Scientist: The target is a glutaredoxin domain-containing protein from Desulfovibrionales: MSKIVKVYALSTCIHCKHCKEYLDERGQVYDCVYVDRLSGDERRDTIDAIKKVNPGLSFPTVLVGETAVIGFDKDALEKALED

The starting antibody Fv, numbered sequentially along each chain: VH: QVQLQQSGPRLVRPSQTLSLTCAISGDSITSPNSEDSWIRQSPSRGLEWLGRTGYYNNWINDYAVSVKSRITVNPDTSRNQFTLQLNSVTPEDTALYYCARVTMDVTTDDLDLKSYWGQGTLVTVSS VL: QSALTQPASVSGSPGQSITISCTGTSSVLGEDDDVNWYQQHPDKAPKVLLYENSKRPSGVSSRFSGSKSGNTASLTISGLQAEDQADYHCSSVTSSLETVFGGGTKLTVL

In silico complex, binder last:
Amino acid sequence: MSKIVKVYALSTCIHCKHCKEYLDERGQVYDCVYVDRLSGDERRDTIDAIKKVNPGLSFPTVLVGETAVIGFDKDALEKALED
Amino acid sequence: QVQLQQSGPRLVRPSQTLSLTCAISGDSITSPNSEDSWIRQSPSRGLEWLGRTGYYNNWINDYAVSVKSRITVNPDTSRNQFTLQLNSVTPEDTALYYCARVTMDVTTDDLDLKSYWGQGTLVTVSS
Amino acid sequence: QSALTQPASVSGSPGQSITISCTGTSSVLGEDDDVNWYQQHPDKAPKVLLYENSKRPSGVSSRFSGSKSGNTASLTISGLQAEDQADYHCSSVTSSLETVFGGGTKLTVL
């Protein structure tokens, strides 16, 4: 049983690159959404969705099922993935 | 208005530690979607990135392989500054040192990358 | 030796277009790698000219454009002006998350 994992990122964000490397190394399947590559209503709606779980709007923001991991917090991410 | 102000010695002896400070005004060192770096420049090597620090619940630092064994970049939230410490310097560490901050603002329709650089500090390593 | 190779110098006349290249291996300039460009006038810090291969920060003239194809990124300056005389640097982030700079290109406006 695998959880749905989604990473909200910026293309210019080094911490986002660290996060993706960790997930790749772990063999974790995830979707990555680059917010800086979205435009118009799609970007606005995406930002609004992120703010519901991360009001600070920092990147990366990782959703593991219903759990939000703010930033690249390896310990929190590992814990969320194990649940 | 964001400004980066550098301070530190301009002359360091071989084998000593080079310490430089970059004070940030007009923005917080913990502001989201920002990273802070040290970069140096010399005629022989051009621009050379040394390391960075950035904040997300935890501080994450990256260092260039060429200096990884000798470098530390330390953020200080209480003083809103970050420092470079480069141990065991040699004359090859003589360079113009810059601190720099990069910030991405995603909340406006016109996504904008902001880049700020300190004034530069020419550091000579000589006996 | 730099992982990114730039010509040491280029020159052009006012009003012309010039292109500065930045070439690397697939590990630094592959399909998923983004290139930044910096402009540096004498005795000044560099400033970001382009990011994400071709995006311009606020305040950067549309005379500056960029592209990437294969393992080569290009900076094009159209309508060359005297104030464009400067050094130009490309940069990328390696797979080990280091930032690397090209050797720089001195642009002379004749």

Every structure and binding effect here is computed, not measured.

Heavy-chain D109 hydrogen-bonds through its backbone to target R43. How does D109V change affinity?

Colleague: Probably leaves it unchanged, by prediction, so the starting design remains our template. Valine rests against target R44 instead, perhaps an even trade.

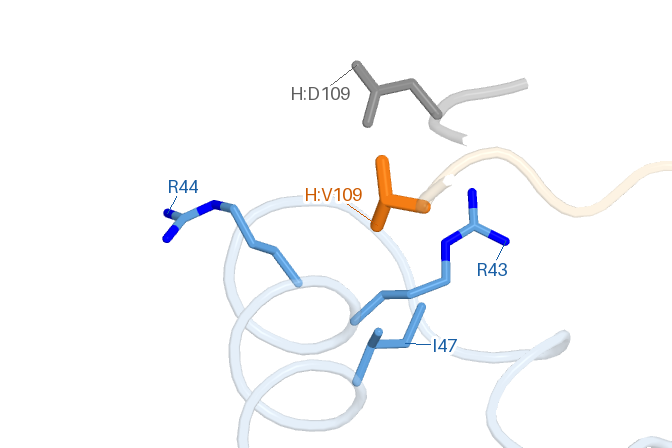
Heavy-chain D109V near target R43 and R44, with the old side chain gray, the new orange and target residues blue. The close-ups each come from a single predicted structure, whose polar contacts are dashed; some don't hold up in repeat predictions, and the text doesn't count them.

Scientist: Heavy-chain G54 grazes target H15. Heavy-chain Y56 touches target H15, F59, P60 and G71 and hydrogen-bonds to F59's backbone, while heavy-chain L111 meets target D36 and R43. Together, G54S, Y56F and L111A would impair recognition. True?

Colleague: True, predicted recognition suffers. Serine gains a hydrogen bond to H15, but phenylalanine keeps only H15 and alanine only D36. Those losses may outweigh the gain.

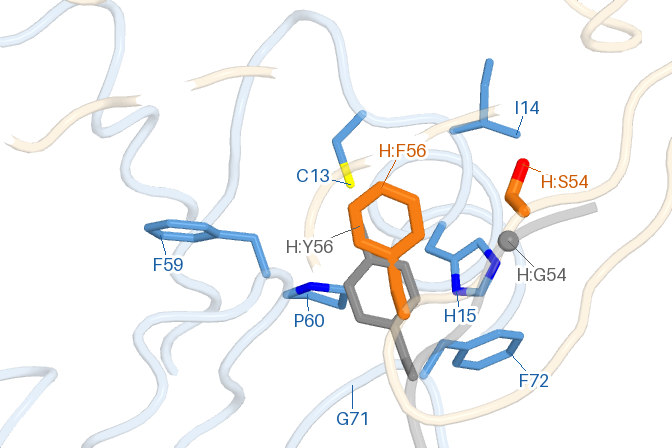
Heavy-chain Y56F and G54S near target H15 and F59.

Scientist: Heavy-chain N33 hydrogen-bonds to the target's L57 and F59 backbone, heavy-chain D109 bonds to target R43, and light-chain L97 touches target K17, H18 and E21. Would a variant with N33D, D109R and L97V improve our hit?

Colleague: No, a predicted setback. The L57 and R43 bonds disappear, and valine reaches only target I14 and H18. No single mutation can be blamed.

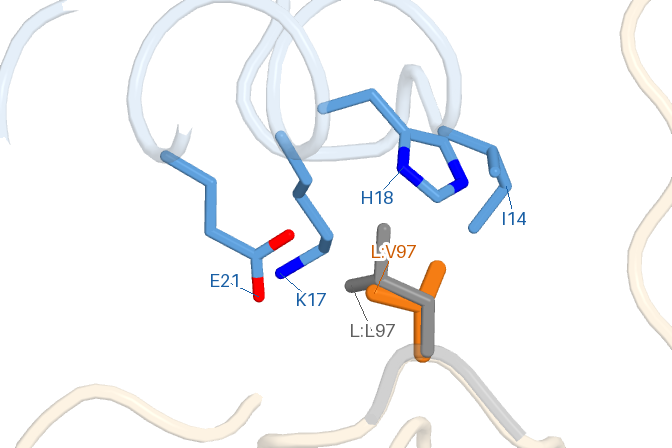
Light-chain L97V near target I14, K17, H18 and E21.

Scientist: Light-chain V93 sits against target I14. Judge the V93L variant: does binding drop?

Colleague: No, predicted binding climbs, and this becomes the template. Leucine keeps I14 and adds target K17, so its extra length probably covers more of that helix.

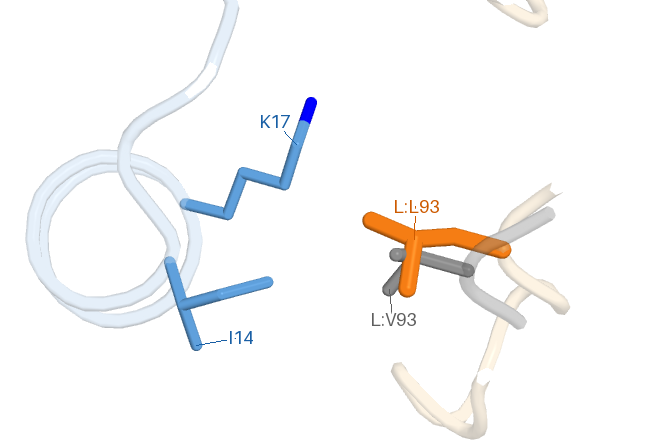
Light-chain V93L beside target I14 and K17.

Scientist: Heavy-chain L111, in CDR-H3, now touches target V35, D36 and R43. Does L111I impair binding?

Colleague: No, modelled binding is left intact, and the template stays. Isoleucine loses V35 but holds D36 and R43, suggesting either branched shape serves.

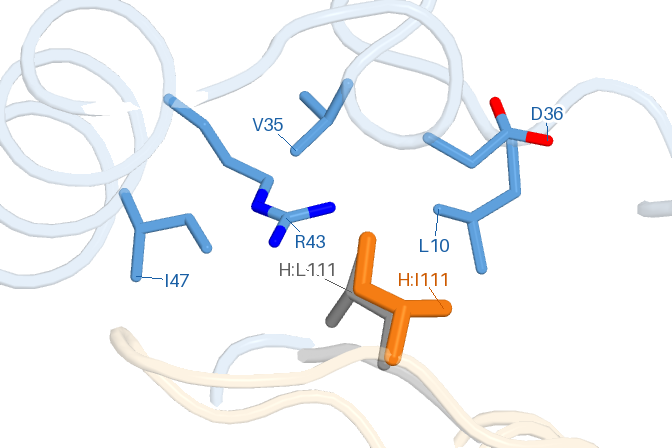
Heavy-chain L111I near target V35, D36 and R43.

Scientist: Heavy-chain N57 hydrogen-bonds to the backbone of target I70. Is the N57D variant a poorer binder than the template?

Colleague: No, a predicted equivalent, and it isn't kept. Aspartate only brushes I70, so that bond may contribute little.

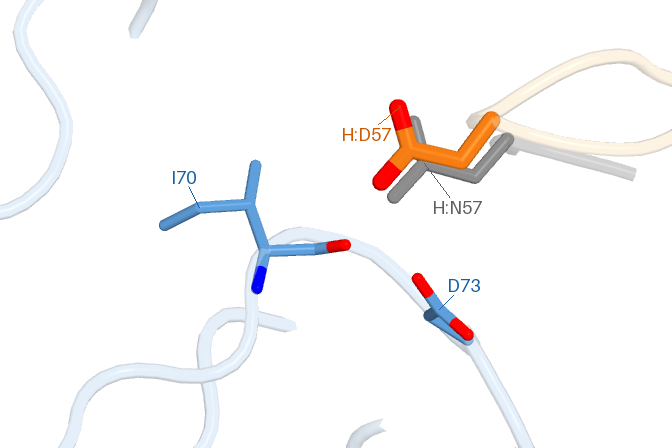
Heavy-chain N57D near target I70 and D73.

Scientist: Heavy-chain E35 touches target I14, heavy-chain G54 grazes target H15, and heavy-chain Y56 meets target H15 and G71. How do E35W, G54S and Y56L together change affinity?

Colleague: They probably lower it, the predictions say. Yet tryptophan adds target T12 and C13, serine bonds to H15, and leucine adds target S58. Light-chain Y51 loses T12, but the contacts don't clearly explain the decline.

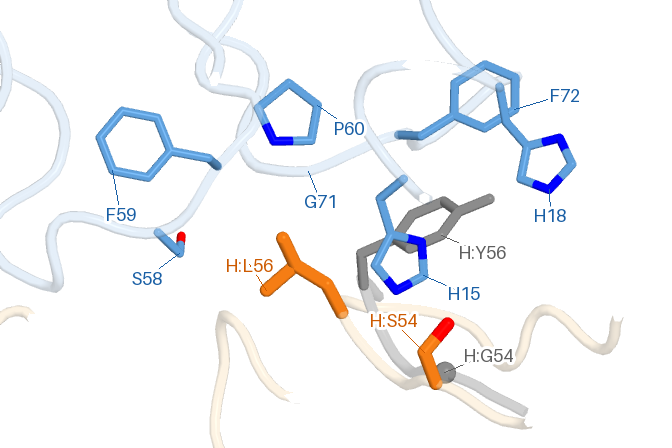
Heavy-chain Y56L and G54S near target H15, S58 and G71.

Scientist: Light-chain L93 lies against target I14 and K17. L93Y would impair recognition. True?

Colleague: True, computed recognition is impaired. Tyrosine touches the same pair, so contacts alone don't explain it. Its rigid ring may fit less comfortably.

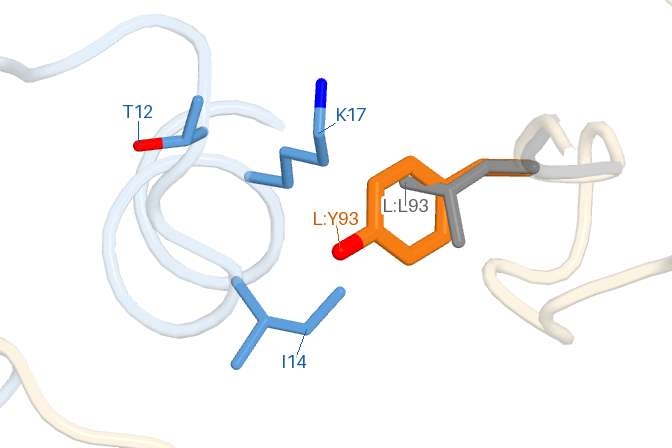
Light-chain L93Y beside target I14 and K17.

Scientist: Heavy-chain I60 contacts target H18 and F72. Would swapping the template for the I60H variant improve our hit?

Colleague: No, a setback is expected. Histidine keeps F72 but trades H18 for target H15. This patch of rings may prefer a nonpolar partner.

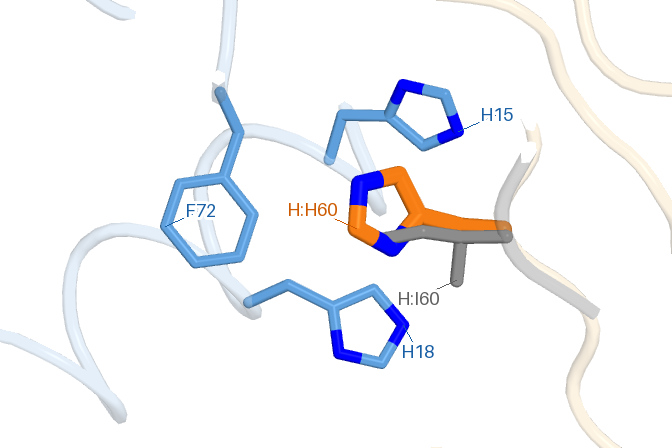
Heavy-chain I60H among target H15, H18 and F72.

Scientist: Heavy-chain G54, in CDR-H2, scarcely reaches target H15. Judge G54S alone: does binding drop?

Colleague: No, it climbs in the prediction, and serine joins the template. Its backbone and side chain both hydrogen-bond to H15, the likely source of the gain. Its companion mutations probably masked this earlier.

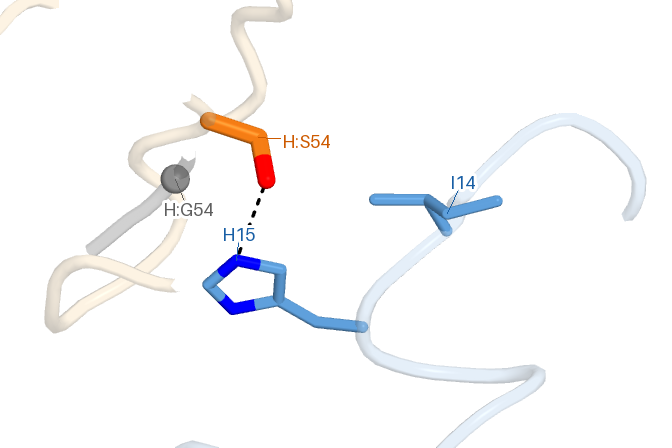
Heavy-chain G54S beside target I14 and H15.

Scientist: Heavy-chain Y56 now rests against target C13, H15 and F59. Does Y56F impair binding?

Colleague: Yes, predicted binding is severely impaired. The ring keeps H15 but shifts to target S58, I70 and G71, and hydrogen bonds elsewhere to target I14 and F72 vanish. Tyrosine's hydroxyl may keep the ring properly placed.

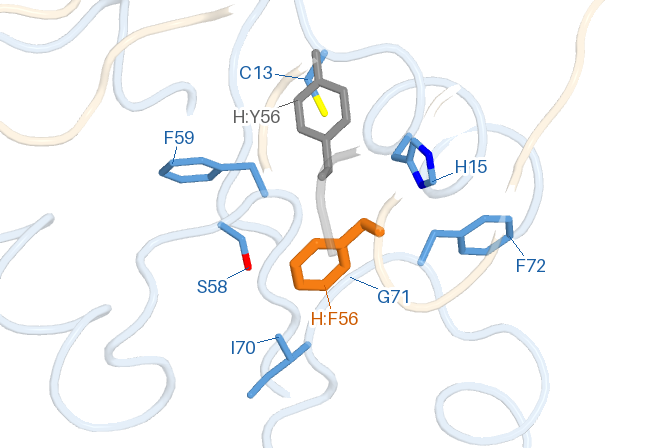
Heavy-chain Y56F near target C13, H15, F59 and G71.

Scientist: Light-chain S95 just skims target E21. Is the S95H variant a poorer binder than the template?

Colleague: No, it is computed to be equivalent, so serine stays. Histidine also hardly reaches E21, suggesting a peripheral position.

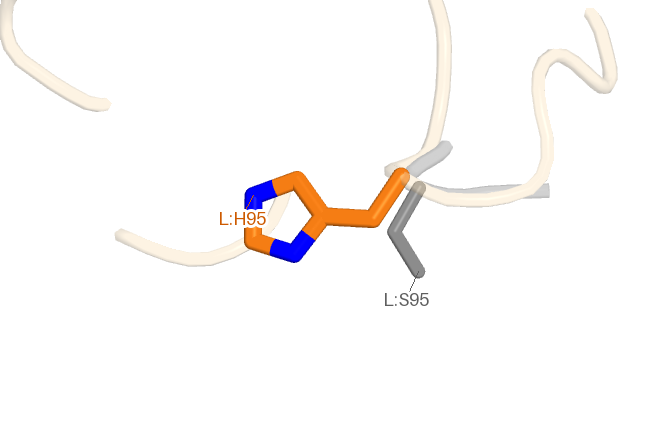
Light-chain S95H, with no target residue close enough to draw.

Scientist: Heavy-chain V106 nestles against target L10, L57 and F59. How does V106L change affinity?

Colleague: Predicted affinity hardly moves, and valine stays. Leucine loses L10 but retains L57 and F59, apparently enough hydrophobic contact.

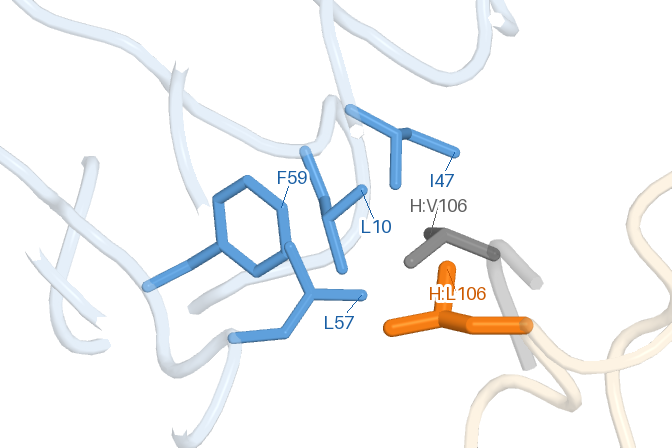
Heavy-chain V106L near target L10, L57 and F59.

Scientist: Heavy-chain Y56 touches target C13, H15 and F59, heavy-chain I60 meets target H15 and H18, and light-chain L97 spans target I14, K17, H18 and E21. Combining Y56L, I60F and L97N would impair recognition. True?

Colleague: True, predicted recognition falls sharply. Phenylalanine adds target F72, but leucine leaves C13 and F59, and asparagine abandons H18 and E21. Heavy-chain S54 also loses its backbone bond to H15. Several losses may add up.

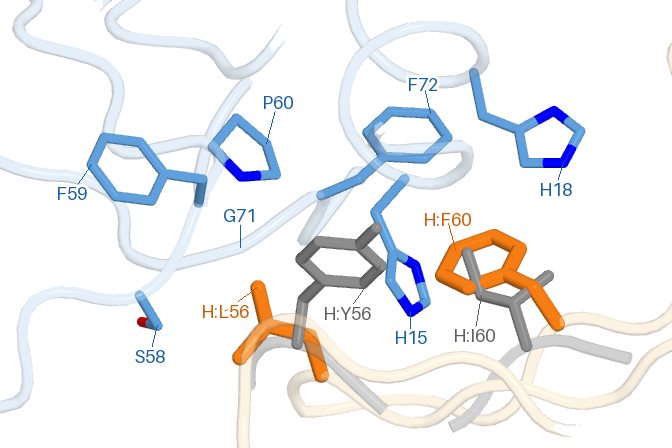
Heavy-chain Y56L and I60F near target H15, H18 and F72.

Scientist: Heavy-chain E35 touches target I14 and hydrogen-bonds to its backbone. Would the E35N variant improve our hit?

Colleague: No, a modelled setback. Asparagine merely grazes target T12 and I14, probably being too short to make that bond.

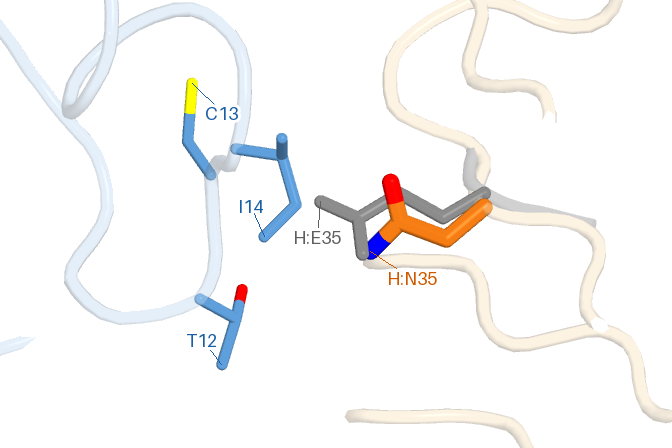
Heavy-chain E35N near target T12, C13 and I14.

Scientist: Heavy-chain S54 hydrogen-bonds to target H15. Judge the S54K variant: does binding drop?

Colleague: Yes, predicted binding drops steeply. Lysine touches H15 without bonding, and heavy-chain N33 and E35 lose their bonds to the target's backbone. A long, charged side chain probably crowds this spot.

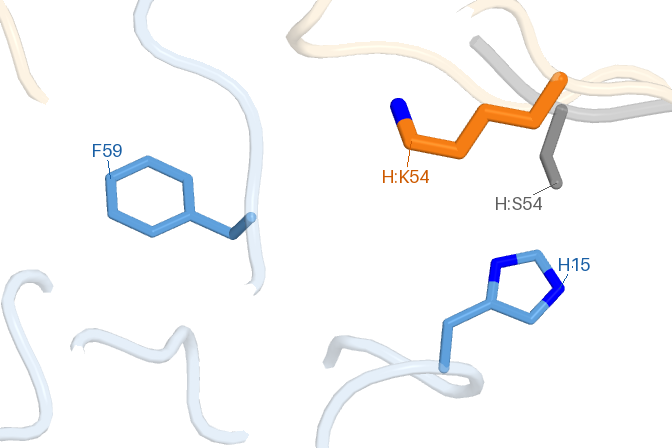
Heavy-chain S54K near target H15 and F59.

Scientist: Take heavy-chain Y56 again, against target C13, H15 and F59. Does Y56G impair binding?

Colleague: No, computed binding holds, and the template is unchanged. Glycine's backbone hydrogen-bonds to H15, perhaps offsetting the lost packing. Having no ring seems easier to tolerate than a ring without its hydroxyl.

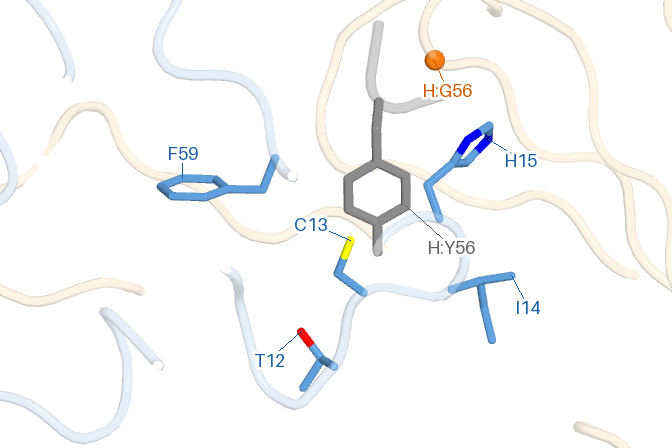
Heavy-chain Y56G near target C13, H15 and F59.

Scientist: Heavy-chain Y56 has those same contacts, light-chain L93 touches target I14 and K17, and light-chain L97 covers target I14, K17, H18 and E21. Is the variant with Y56S, L93V and L97F a poorer binder than the template?

Colleague: No, it is predicted to bind better and becomes the template. Serine's backbone bonds to target H15 and its hydroxyl to the backbone of target F59. Valine keeps only K17, while phenylalanine retains leucine's partners. The new bonds and broader aromatic surface may both help, but no mutation is isolated.

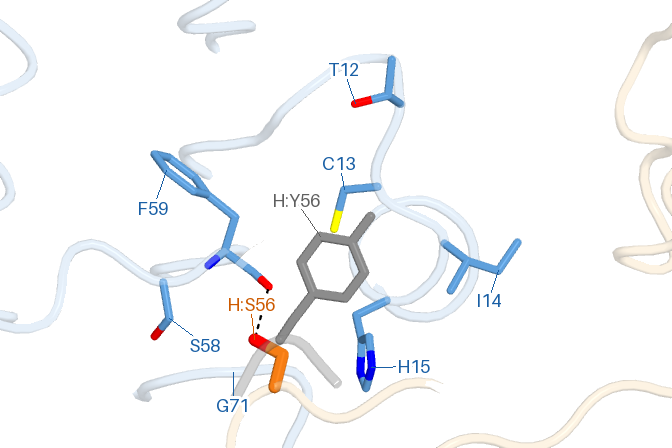
Heavy-chain Y56S near target H15 and F59.

Scientist: Which design comes out best overall?

Colleague: That one, predicted to bind far better than the start. It carries heavy-chain G54S and Y56S and light-chain L97F, with light-chain position 93 back to valine: VH: QVQLQQSGPRLVRPSQTLSLTCAISGDSITSPNSEDSWIRQSPSRGLEWLGRTSYSNNWINDYAVSVKSRITVNPDTSRNQFTLQLNSVTPEDTALYYCARVTMDVTTDDLDLKSYWGQGTLVTVSS VL: QSALTQPASVSGSPGQSITISCTGTSSVLGEDDDVNWYQQHPDKAPKVLLYENSKRPSGVSSRFSGSKSGNTASLTISGLQAEDQADYHCSSVTSSFETVFGGGTKLTVL

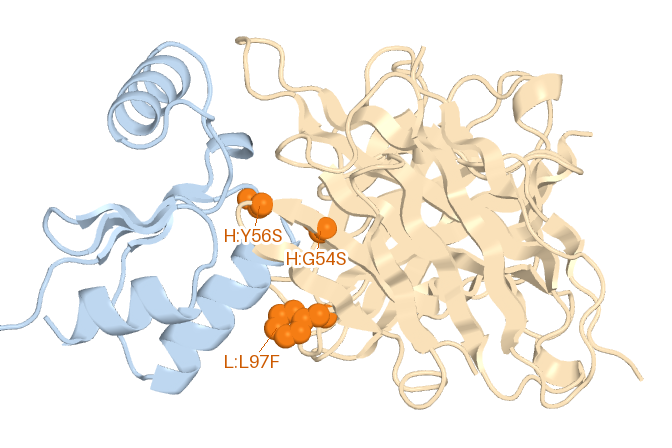
The final complex, target pale blue and binder pale orange, with side chains that differ from the start as orange spheres.

Scientist: What does this target want from a binder?

Colleague: The predictions favor small hydrogen-bonding residues around target H15 and the F59 backbone, here serines at heavy-chain 54 and 56. Along the target helix from I14 to E21, they favor nonpolar cover: isoleucine at heavy-chain 60, leucine or phenylalanine at light-chain 97, and an aliphatic residue at light-chain 93, where leucine beats valine as a lone change. Heavy-chain 106, facing target L57, and heavy-chain 111, facing target D36 and R43, tolerate similar branched side chains.

In the heavy chain, the predictions argue against lysine at 54, phenylalanine and possibly leucine at 56, histidine at 60, and shortening E35 to asparagine. In the light chain, they disfavor tyrosine at 93.